Changing a nanobody against PilZ, one residue at a time

The target was the pilus assembly protein PilZ from Gammaproteobacteria, or possibly one domain of it: MVDNDRRVHSRTALSAKVKVVHEQFGEFVFSTRDISDGGVFIVLNDEPFAPQLGDKVTVQVQGLPVPAPTLDMVVVRQTNDGFGLQFDQNDE

The starting binder was a 119-residue nanobody (VHH): QVQLQESGGGLVQAGGSLRLSCAASGSSISNYDMGWYRQAPGKLRELVAAILTDGRTYYADSVKGRFTISRDNAKNTVYLQMNSLKAEDTAVYYCNAWNISRRSMGFYWGQGTQVTVSS

This is the structural model for those sequences.
Amino acid sequence: MVDNDRRVHSRTALSAKVKVVHEQFGEFVFSTRDISDGGVFIVLNDEPFAPQLGDKVTVQVQGLPVPAPTLDMVVVRQTNDGFGLQFDQNDE
Amino acid sequence: QVQLQESGGGLVQAGGSLRLSCAASGSSISNYDMGWYRQAPGKLRELVAAILTDGRTYYADSVKGRFTISRDNAKNTVYLQMNSLKAEDTAVYYCNAWNISRRSMGFYWGQGTQVTVSS
Repeated sequence: MVDNDRRVHSRTALSAKVKVVHEQFGEFVFSTRDISDGGVFIVLNDEPFAPQLGDKVTVQVQGLPVPAPTLDMVVVRQTNDGFGLQFDQNDE
Repeated sequence: QVQLQESGGGLVQAGGSLRLSCAASGSSISNYDMGWYRQAPGKLRELVAAILTDGRTYYADSVKGRFTISRDNAKNTVYLQMNSLKAEDTAVYYCNAWNISRRSMGFYWGQGTQVTVSS
């Protein structure tokens, strides 16, 4: 028996939005489903955004009082609902 | 890993005051920028006030001079003092904590507390 209703509806409505820039596809603002220490899942709703796994993007959380840092991330997962992104593991 | 619990909302007459509290657990708020957002029915969520880890504060123009955000790291709590309340301040108020860096993305919300201002 799986309890899939652990969140109040208002929490879901408060998901962050992120600006994602891909060199080929350009700039988009997506809603997110999950944000965690290692990554973020962006929700795709008809945007013309079709990256390959391994593609690099930049990601910036929106709606903060100062501009968030621009984050270097990599597309690591694709589902019917969108894309999973993880921090780029470059040794800079 | 941070849980936030708002309190202090309620019904108040226009011109009155309320103090909202956001108690944090799971981690120290000293590591997070903190903010209050609000959402009225049928409207987009908007930033009301924020206090950064370095002490800088930010306020929406609509509340500047009437609202004051403060942080008490010893009590692990952030406050929003709301004075001279107006009907347009009626909304659910949400506490938010974030720490976003090039290698981590912390972003947490509380459950919200209702503020209703009657005329």

The site combined a target loop running from G63 to P69, strand residues including I35, V61, L71 and F87, and a stretch around L14 and A16. It was largely nonpolar, with acidic D37 alongside. The nanobody met it with CDR2, CDR3 and several framework residues. Numbering is sequential along each chain and follows no antibody scheme.

All structures here were computed, so every effect on binding is a prediction and none was measured. Each candidate carried one change to the incumbent, the best design up to that point.

Candidate 1. According to the model, Y58P likely had little effect on binding. In CDR2, Y58 had rested against target P65 and V66, whereas proline reached only P65. The contact with V66 therefore appeared dispensable, and the starting design remained the incumbent.

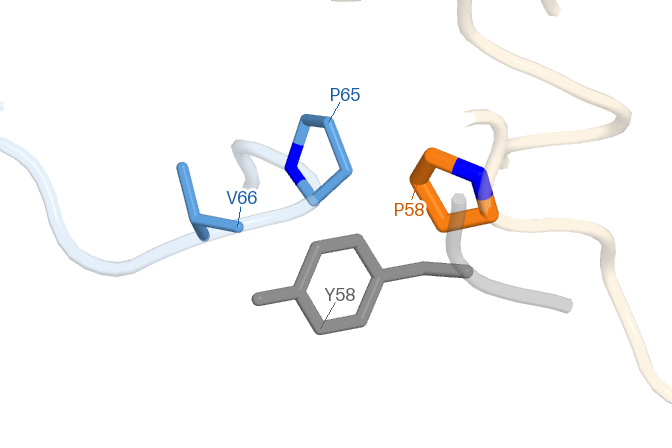
Y58P beside target P65 and V66, with the old side chain in gray, the new one in orange and target residues in blue. Throughout, dashed lines are the polar contacts of just the one model drawn; only those that persist from model to model count as bonds in the text.

Candidate 2. Checked in silico, A50V looked like a downgrade. The methyl group of A50, in CDR2, had sat against target P65, and with valine the complex could no longer be modelled reliably. Valine branches right next to the backbone, so a plausible inference was that the proline left no room for the added bulk. Alanine stayed.

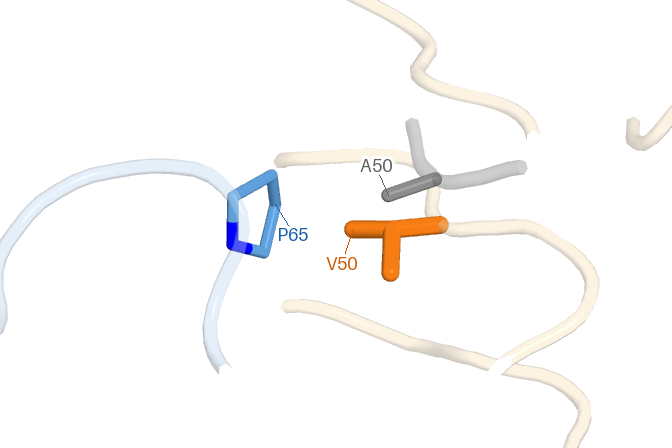
A50V next to target P65.

Candidate 3. Under R103T, interaction with the target was predicted to be essentially unaffected. Arginine and threonine at this CDR3 position both only grazed target D37 and F87. Elsewhere, binder R45 gained a hydrogen bond to the backbone of target A13, and binder M105 formed a backbone-to-backbone hydrogen bond with target D37. These additions brought no clear advantage, and the change was not kept.

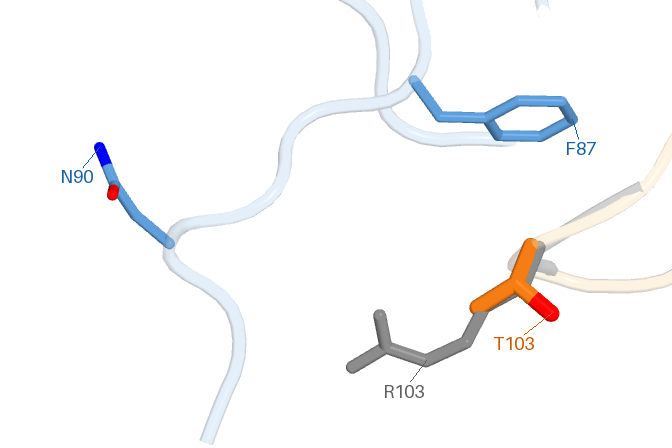
R103T with target F87 and N90.

Candidate 4. The I100L variant's predicted binding fell short of the incumbent's. I100, in CDR3, had nestled against target V61, P69 and L71, while the leucine variant gave no dependable binding geometry. The two side chains are equally large and similarly nonpolar but branch at different carbons, which suggested that this patch was sensitive to shape. Isoleucine was retained.

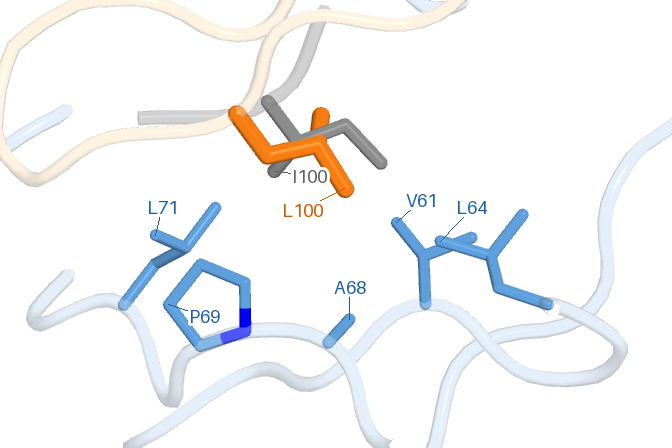
I100L among target V61, L64, A68, P69 and L71.

Candidate 5. Y58H seemed not to matter for predicted binding. Like proline before it, histidine kept the binder's contact with target P65 and gave up the one with V66. A smaller, more polar ring apparently served as well as tyrosine, and the incumbent stood.

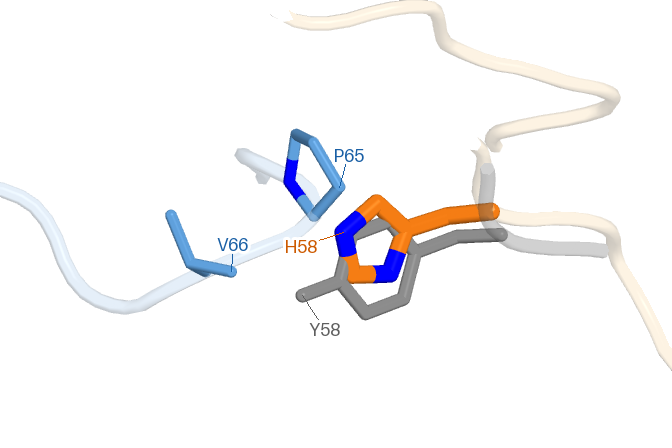
Y58H beside target P65 and V66.

Candidate 6. From what the model showed, I100N likely diminished binding by a large margin. No trustworthy complex emerged to show where the asparagine would sit. Target V61, P69 and L71, which isoleucine had covered, offer no side-chain partners for an amide, so a polarity mismatch may have compounded the loss of shape already suspected with leucine. The change was discarded.

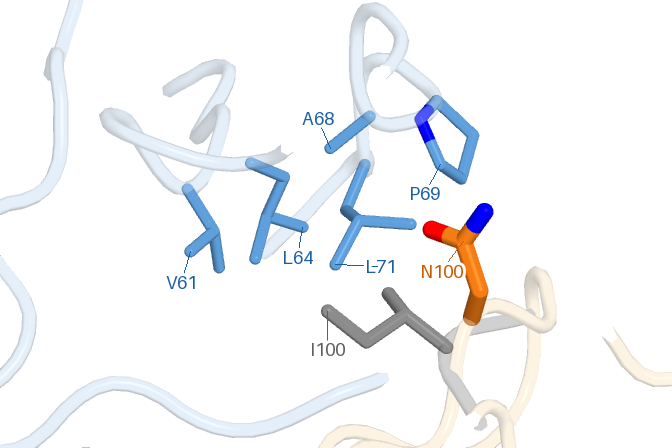
I100N among target V61, L64, A68, P69 and L71.

Candidate 7. Tested in silico, N96L looked like an upgrade. N96, at the base of CDR3, had made no consistent contact with the target, and leucine just brushed target L64. Binder M105 also gained the backbone hydrogen bond with target D37, although that bond had appeared with R103T to no benefit. The light new contact hardly explained the result alone; leucine may have suited the nonpolar surroundings or steadied CDR3. This candidate became the incumbent.

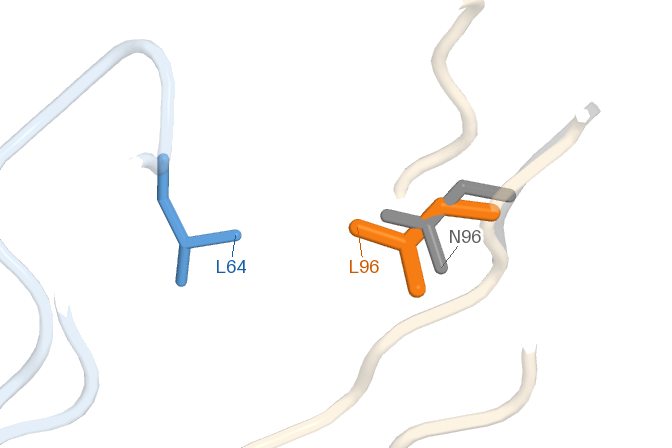
N96L near target L64.

Candidate 8. With L52Y, interaction with the target was predicted to be strongly disfavoured. In the incumbent, this CDR2 leucine made only glancing contact with target P65, yet the tyrosine variant could not be placed on the target with any certainty. A long, rigid ring may have crowded the target loop, a reminder that a light contact need not mean spare room. Leucine stayed.

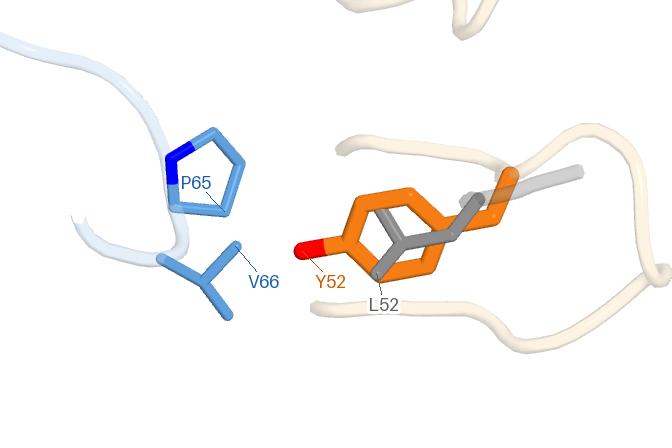
L52Y beside target P65 and V66.

Candidate 9. The S104R variant's predicted binding paralleled the incumbent's. Serine at this CDR3 position had skimmed target D37 and F87. Arginine formed a salt bridge with D37, and neighbouring binder L96 aside, the only other point of note was a new contact between binder M105 and target L71. Surface charge pairs often gain little over their interactions with water, which may be why the change earned no place in the incumbent.

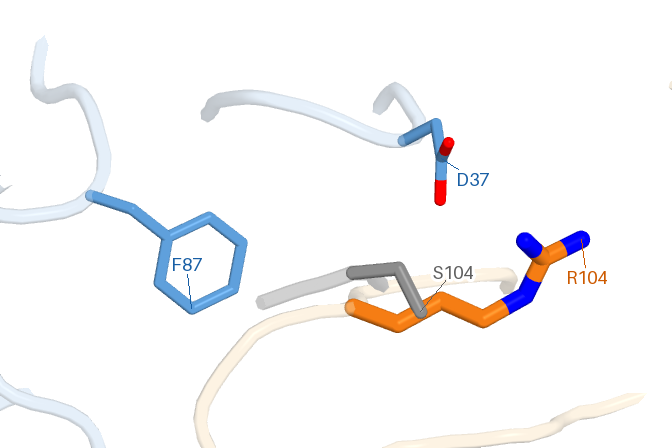
S104R with target D37 and F87.

Candidate 10. R103N appeared to make no real difference to predicted binding. In the model of the current incumbent, binder R103 formed a salt bridge with target D91, whereas asparagine merely grazed target D37 and F87. Removing a salt bridge here thus mattered as little as adding one next door. The incumbent was unchanged.

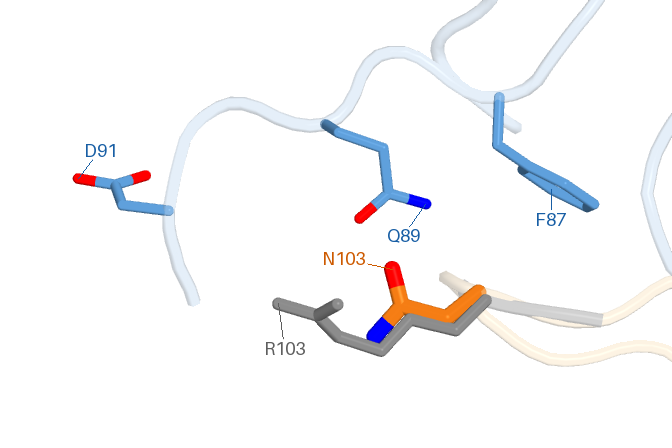
R103N with target F87, Q89 and D91.

Candidate 11. By the model's account, Y108K likely left binding about where it was. Neither tyrosine nor lysine held a persistent target contact from this CDR3 position, so the added positive charge found no stable partner. Binder R45 picked up a hydrogen bond to the backbone of target S15 without evident benefit. Tyrosine was retained.

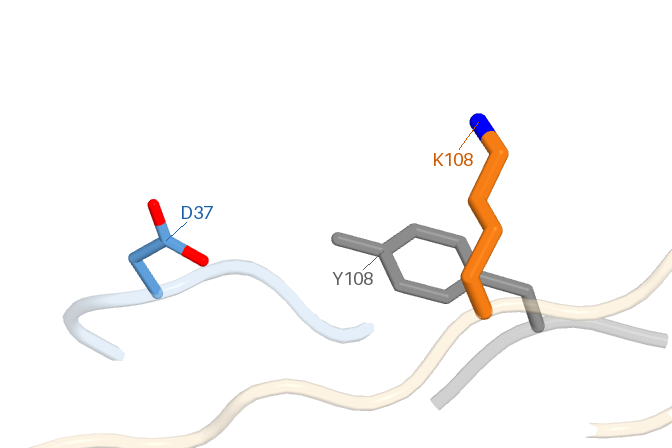
Y108K near target D37.

Candidate 12. Examined in silico, W98F looked like a step down. W98, in CDR3, had lain against target L64 and P65, and phenylalanine touched the same residues. The identity of the contacts therefore did not explain the loss, though the broader tryptophan ring may have covered this nonpolar loop more completely. The change was dropped.

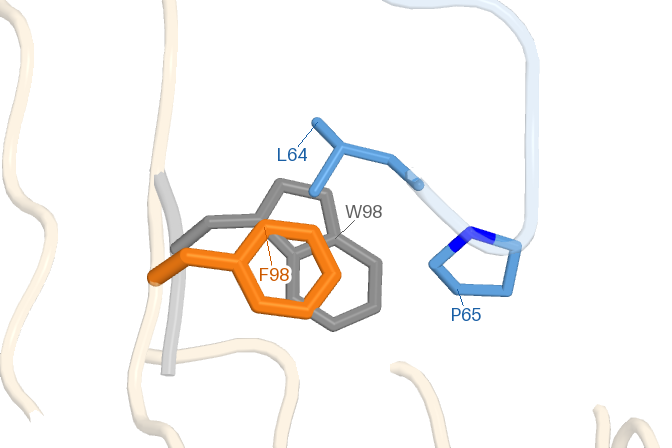
W98F against target L64 and P65.

Candidate 13. Under F107Y, interaction with the target was predicted to be favoured. Both rings at this CDR3 position sat against target A16, I35 and V61. Binder R45 gained a hydrogen bond to the backbone of target S15, but the same bond had accompanied Y108K with no advantage. Tyrosine preserved the aromatic fit while adding a hydroxyl, and the contacts left unclear why that helped. The new incumbent carried N96L/F107Y.

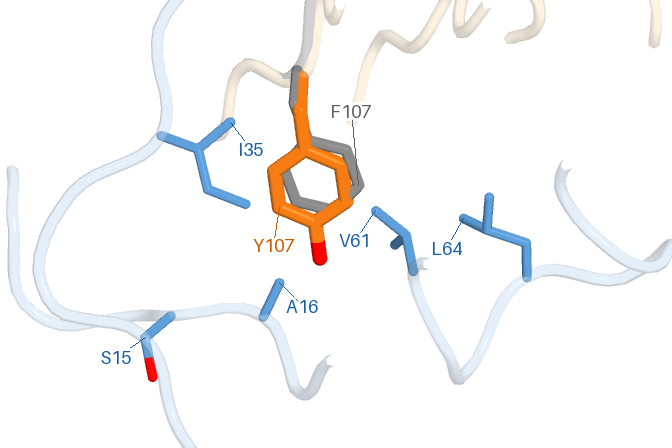
F107Y among target S15, A16, I35, V61 and L64.

Candidate 14. The I100G variant's predicted binding fell far below the incumbent's. Glycine removed the side chain that had met target V61, P69 and L71, and no convincing complex was obtained. It probably left that patch uncovered and may also have loosened CDR3. Together with leucine and asparagine, it pointed to a need for the specific nonpolar shape of isoleucine, which stayed.

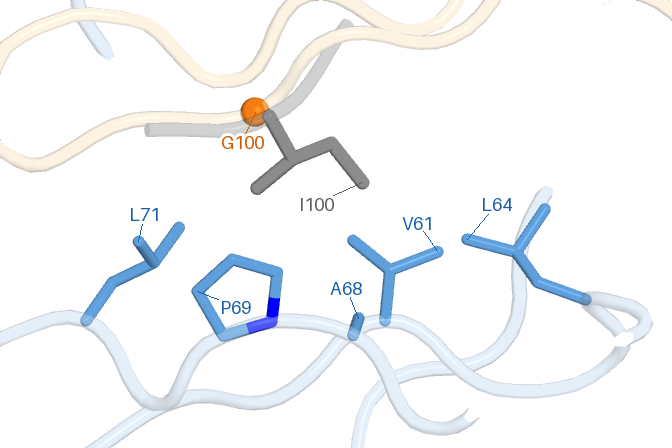
I100G among target V61, L64, A68, P69 and L71.

Candidate 15. Y58L seemed to have little bearing on predicted binding. Leucine held on to target P65 but not V66. Elsewhere, binder R45 lost its hydrogen bond to the backbone of target S15, and binder M105 lost contact with target V61, all at no clear cost. Position 58 had now tolerated quite different side chains, each of which still reached P65. The incumbent kept its tyrosine.

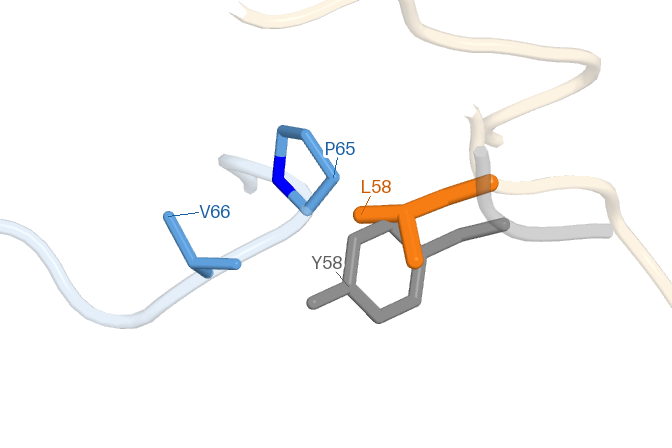
Y58L beside target P65 and V66.

Candidate 16. Going by the model, M105L likely enhanced binding. Methionine at this CDR3 position had contacted target I35, V61, M73 and F87. Leucine kept I35 and F87, exchanged V61 and M73 for D37 and L71, and preserved the backbone hydrogen bond with D37. Being shorter and less flexible, it may have fitted this mostly nonpolar hollow with a smaller loss of freedom. The incumbent became N96L/M105L/F107Y.

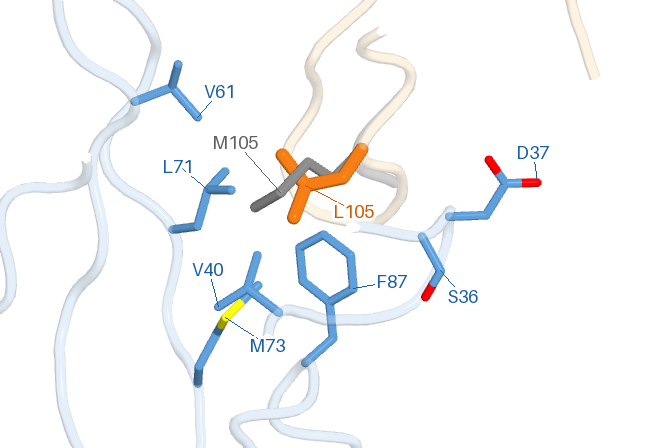
M105L among target S36, D37, V40, V61, L71, M73 and F87.

Candidate 17. Checked in silico, Y107W looked like a major downgrade. Tryptophan kept tyrosine's contacts with target A16, I35 and V61 and also reached L64. In addition, binder R45 gained a hydrogen bond to the backbone of target L14, and binder L52 met target V66. These gains did not account for the outcome. One inference was that the fused ring strained a space that accommodated phenylalanine or tyrosine. The change was rejected.

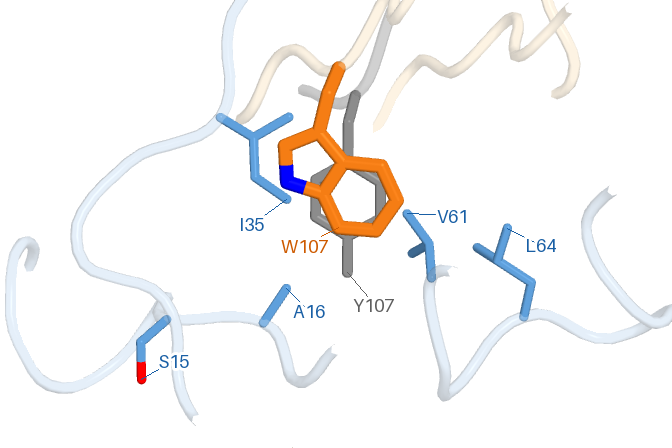
Y107W among target S15, A16, I35, V61 and L64.

Candidate 18. With R102K, interaction with the target was expected to be much the same. In CDR3, arginine had lightly touched target L71, F87, D91 and E92, while lysine brushed only L71 and F87. Binder R45 gained a hydrogen bond to the backbone of target L14. The swap preserved the positive charge, and the faint contacts with the acidic residues seemed expendable. The incumbent stood.

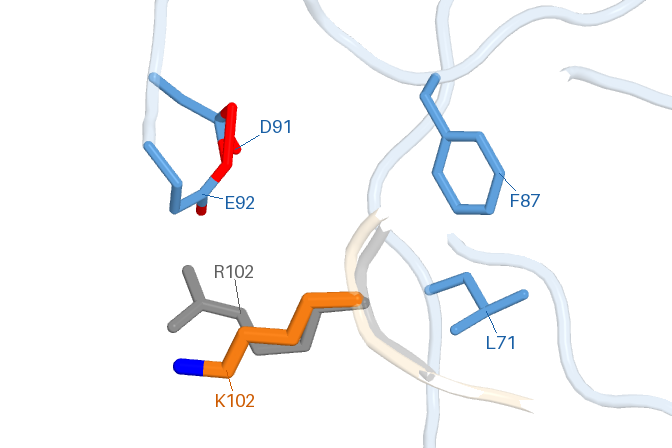
R102K with target L71, F87, D91 and E92.

Candidate 19. The L105Y variant's predicted binding badly underperformed the incumbent's. Tyrosine kept target I35 and F87 and reached V40 and V61, but it lost L71 and D37, including the backbone hydrogen bond. Binder Y107 also lost contact with target I35. The ring was probably too bulky for a hollow that accepted methionine or leucine, disturbing both the backbone pairing and the nearby aromatic side chain. Leucine was retained.

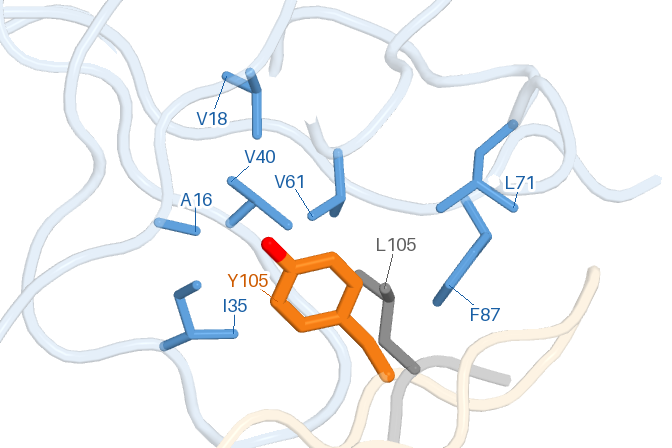
L105Y among target A16, V18, I35, V40, V61, L71 and F87.

The best design overall was N96L/M105L/F107Y, from candidate 16. It was predicted to bind far better than the starting nanobody, and its interface was modelled with confidence.

Its sequence was: QVQLQESGGGLVQAGGSLRLSCAASGSSISNYDMGWYRQAPGKLRELVAAILTDGRTYYADSVKGRFTISRDNAKNTVYLQMNSLKAEDTAVYYCLAWNISRRSLGYYWGQGTQVTVSS

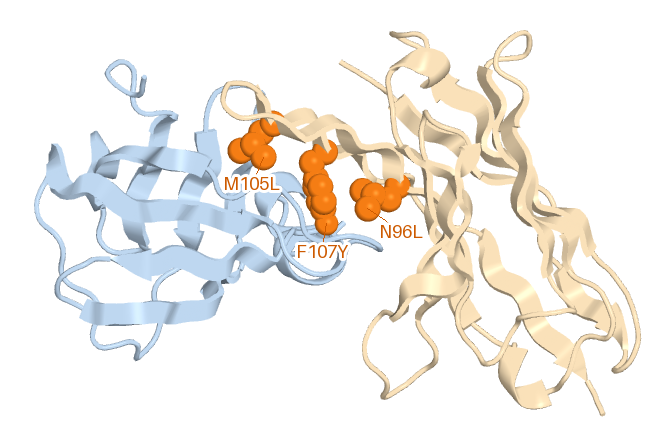
The whole final complex, with the target in pale blue, the binder in pale orange and the side chains that differ from the start as orange spheres.

Taken together, the predictions favoured a binder whose CDR3 closely matched the target's nonpolar surface. They preferred isoleucine at binder position 100 against target V61, P69 and L71, and tryptophan at 98 over target L64 and P65. Position 105 did best with leucine against target I35, L71 and F87, its backbone bonded to D37. Position 107 did best with tyrosine against target A16, I35 and V61, and position 96 with leucine in place of asparagine.

The framework also contributed to the final model. Binder Y37, R45 and W109 hydrogen-bonded to the backbone of target G63, A13 and L14, respectively. Binder R45, Y94 and W109 surrounded target L14, and binder L47 met target P65. These positions were never varied, so their preferences remained untested.

Binder positions 58, 102, 103, 104 and 108 tolerated the changes tried, and neither salt bridges nor extra contacts reliably signalled improvement. What the predictions disfavoured was added bulk at 50 and 52 beside target P65, a smaller ring at 98, tyrosine at 105, tryptophan at 107, and every replacement tried for isoleucine at 100.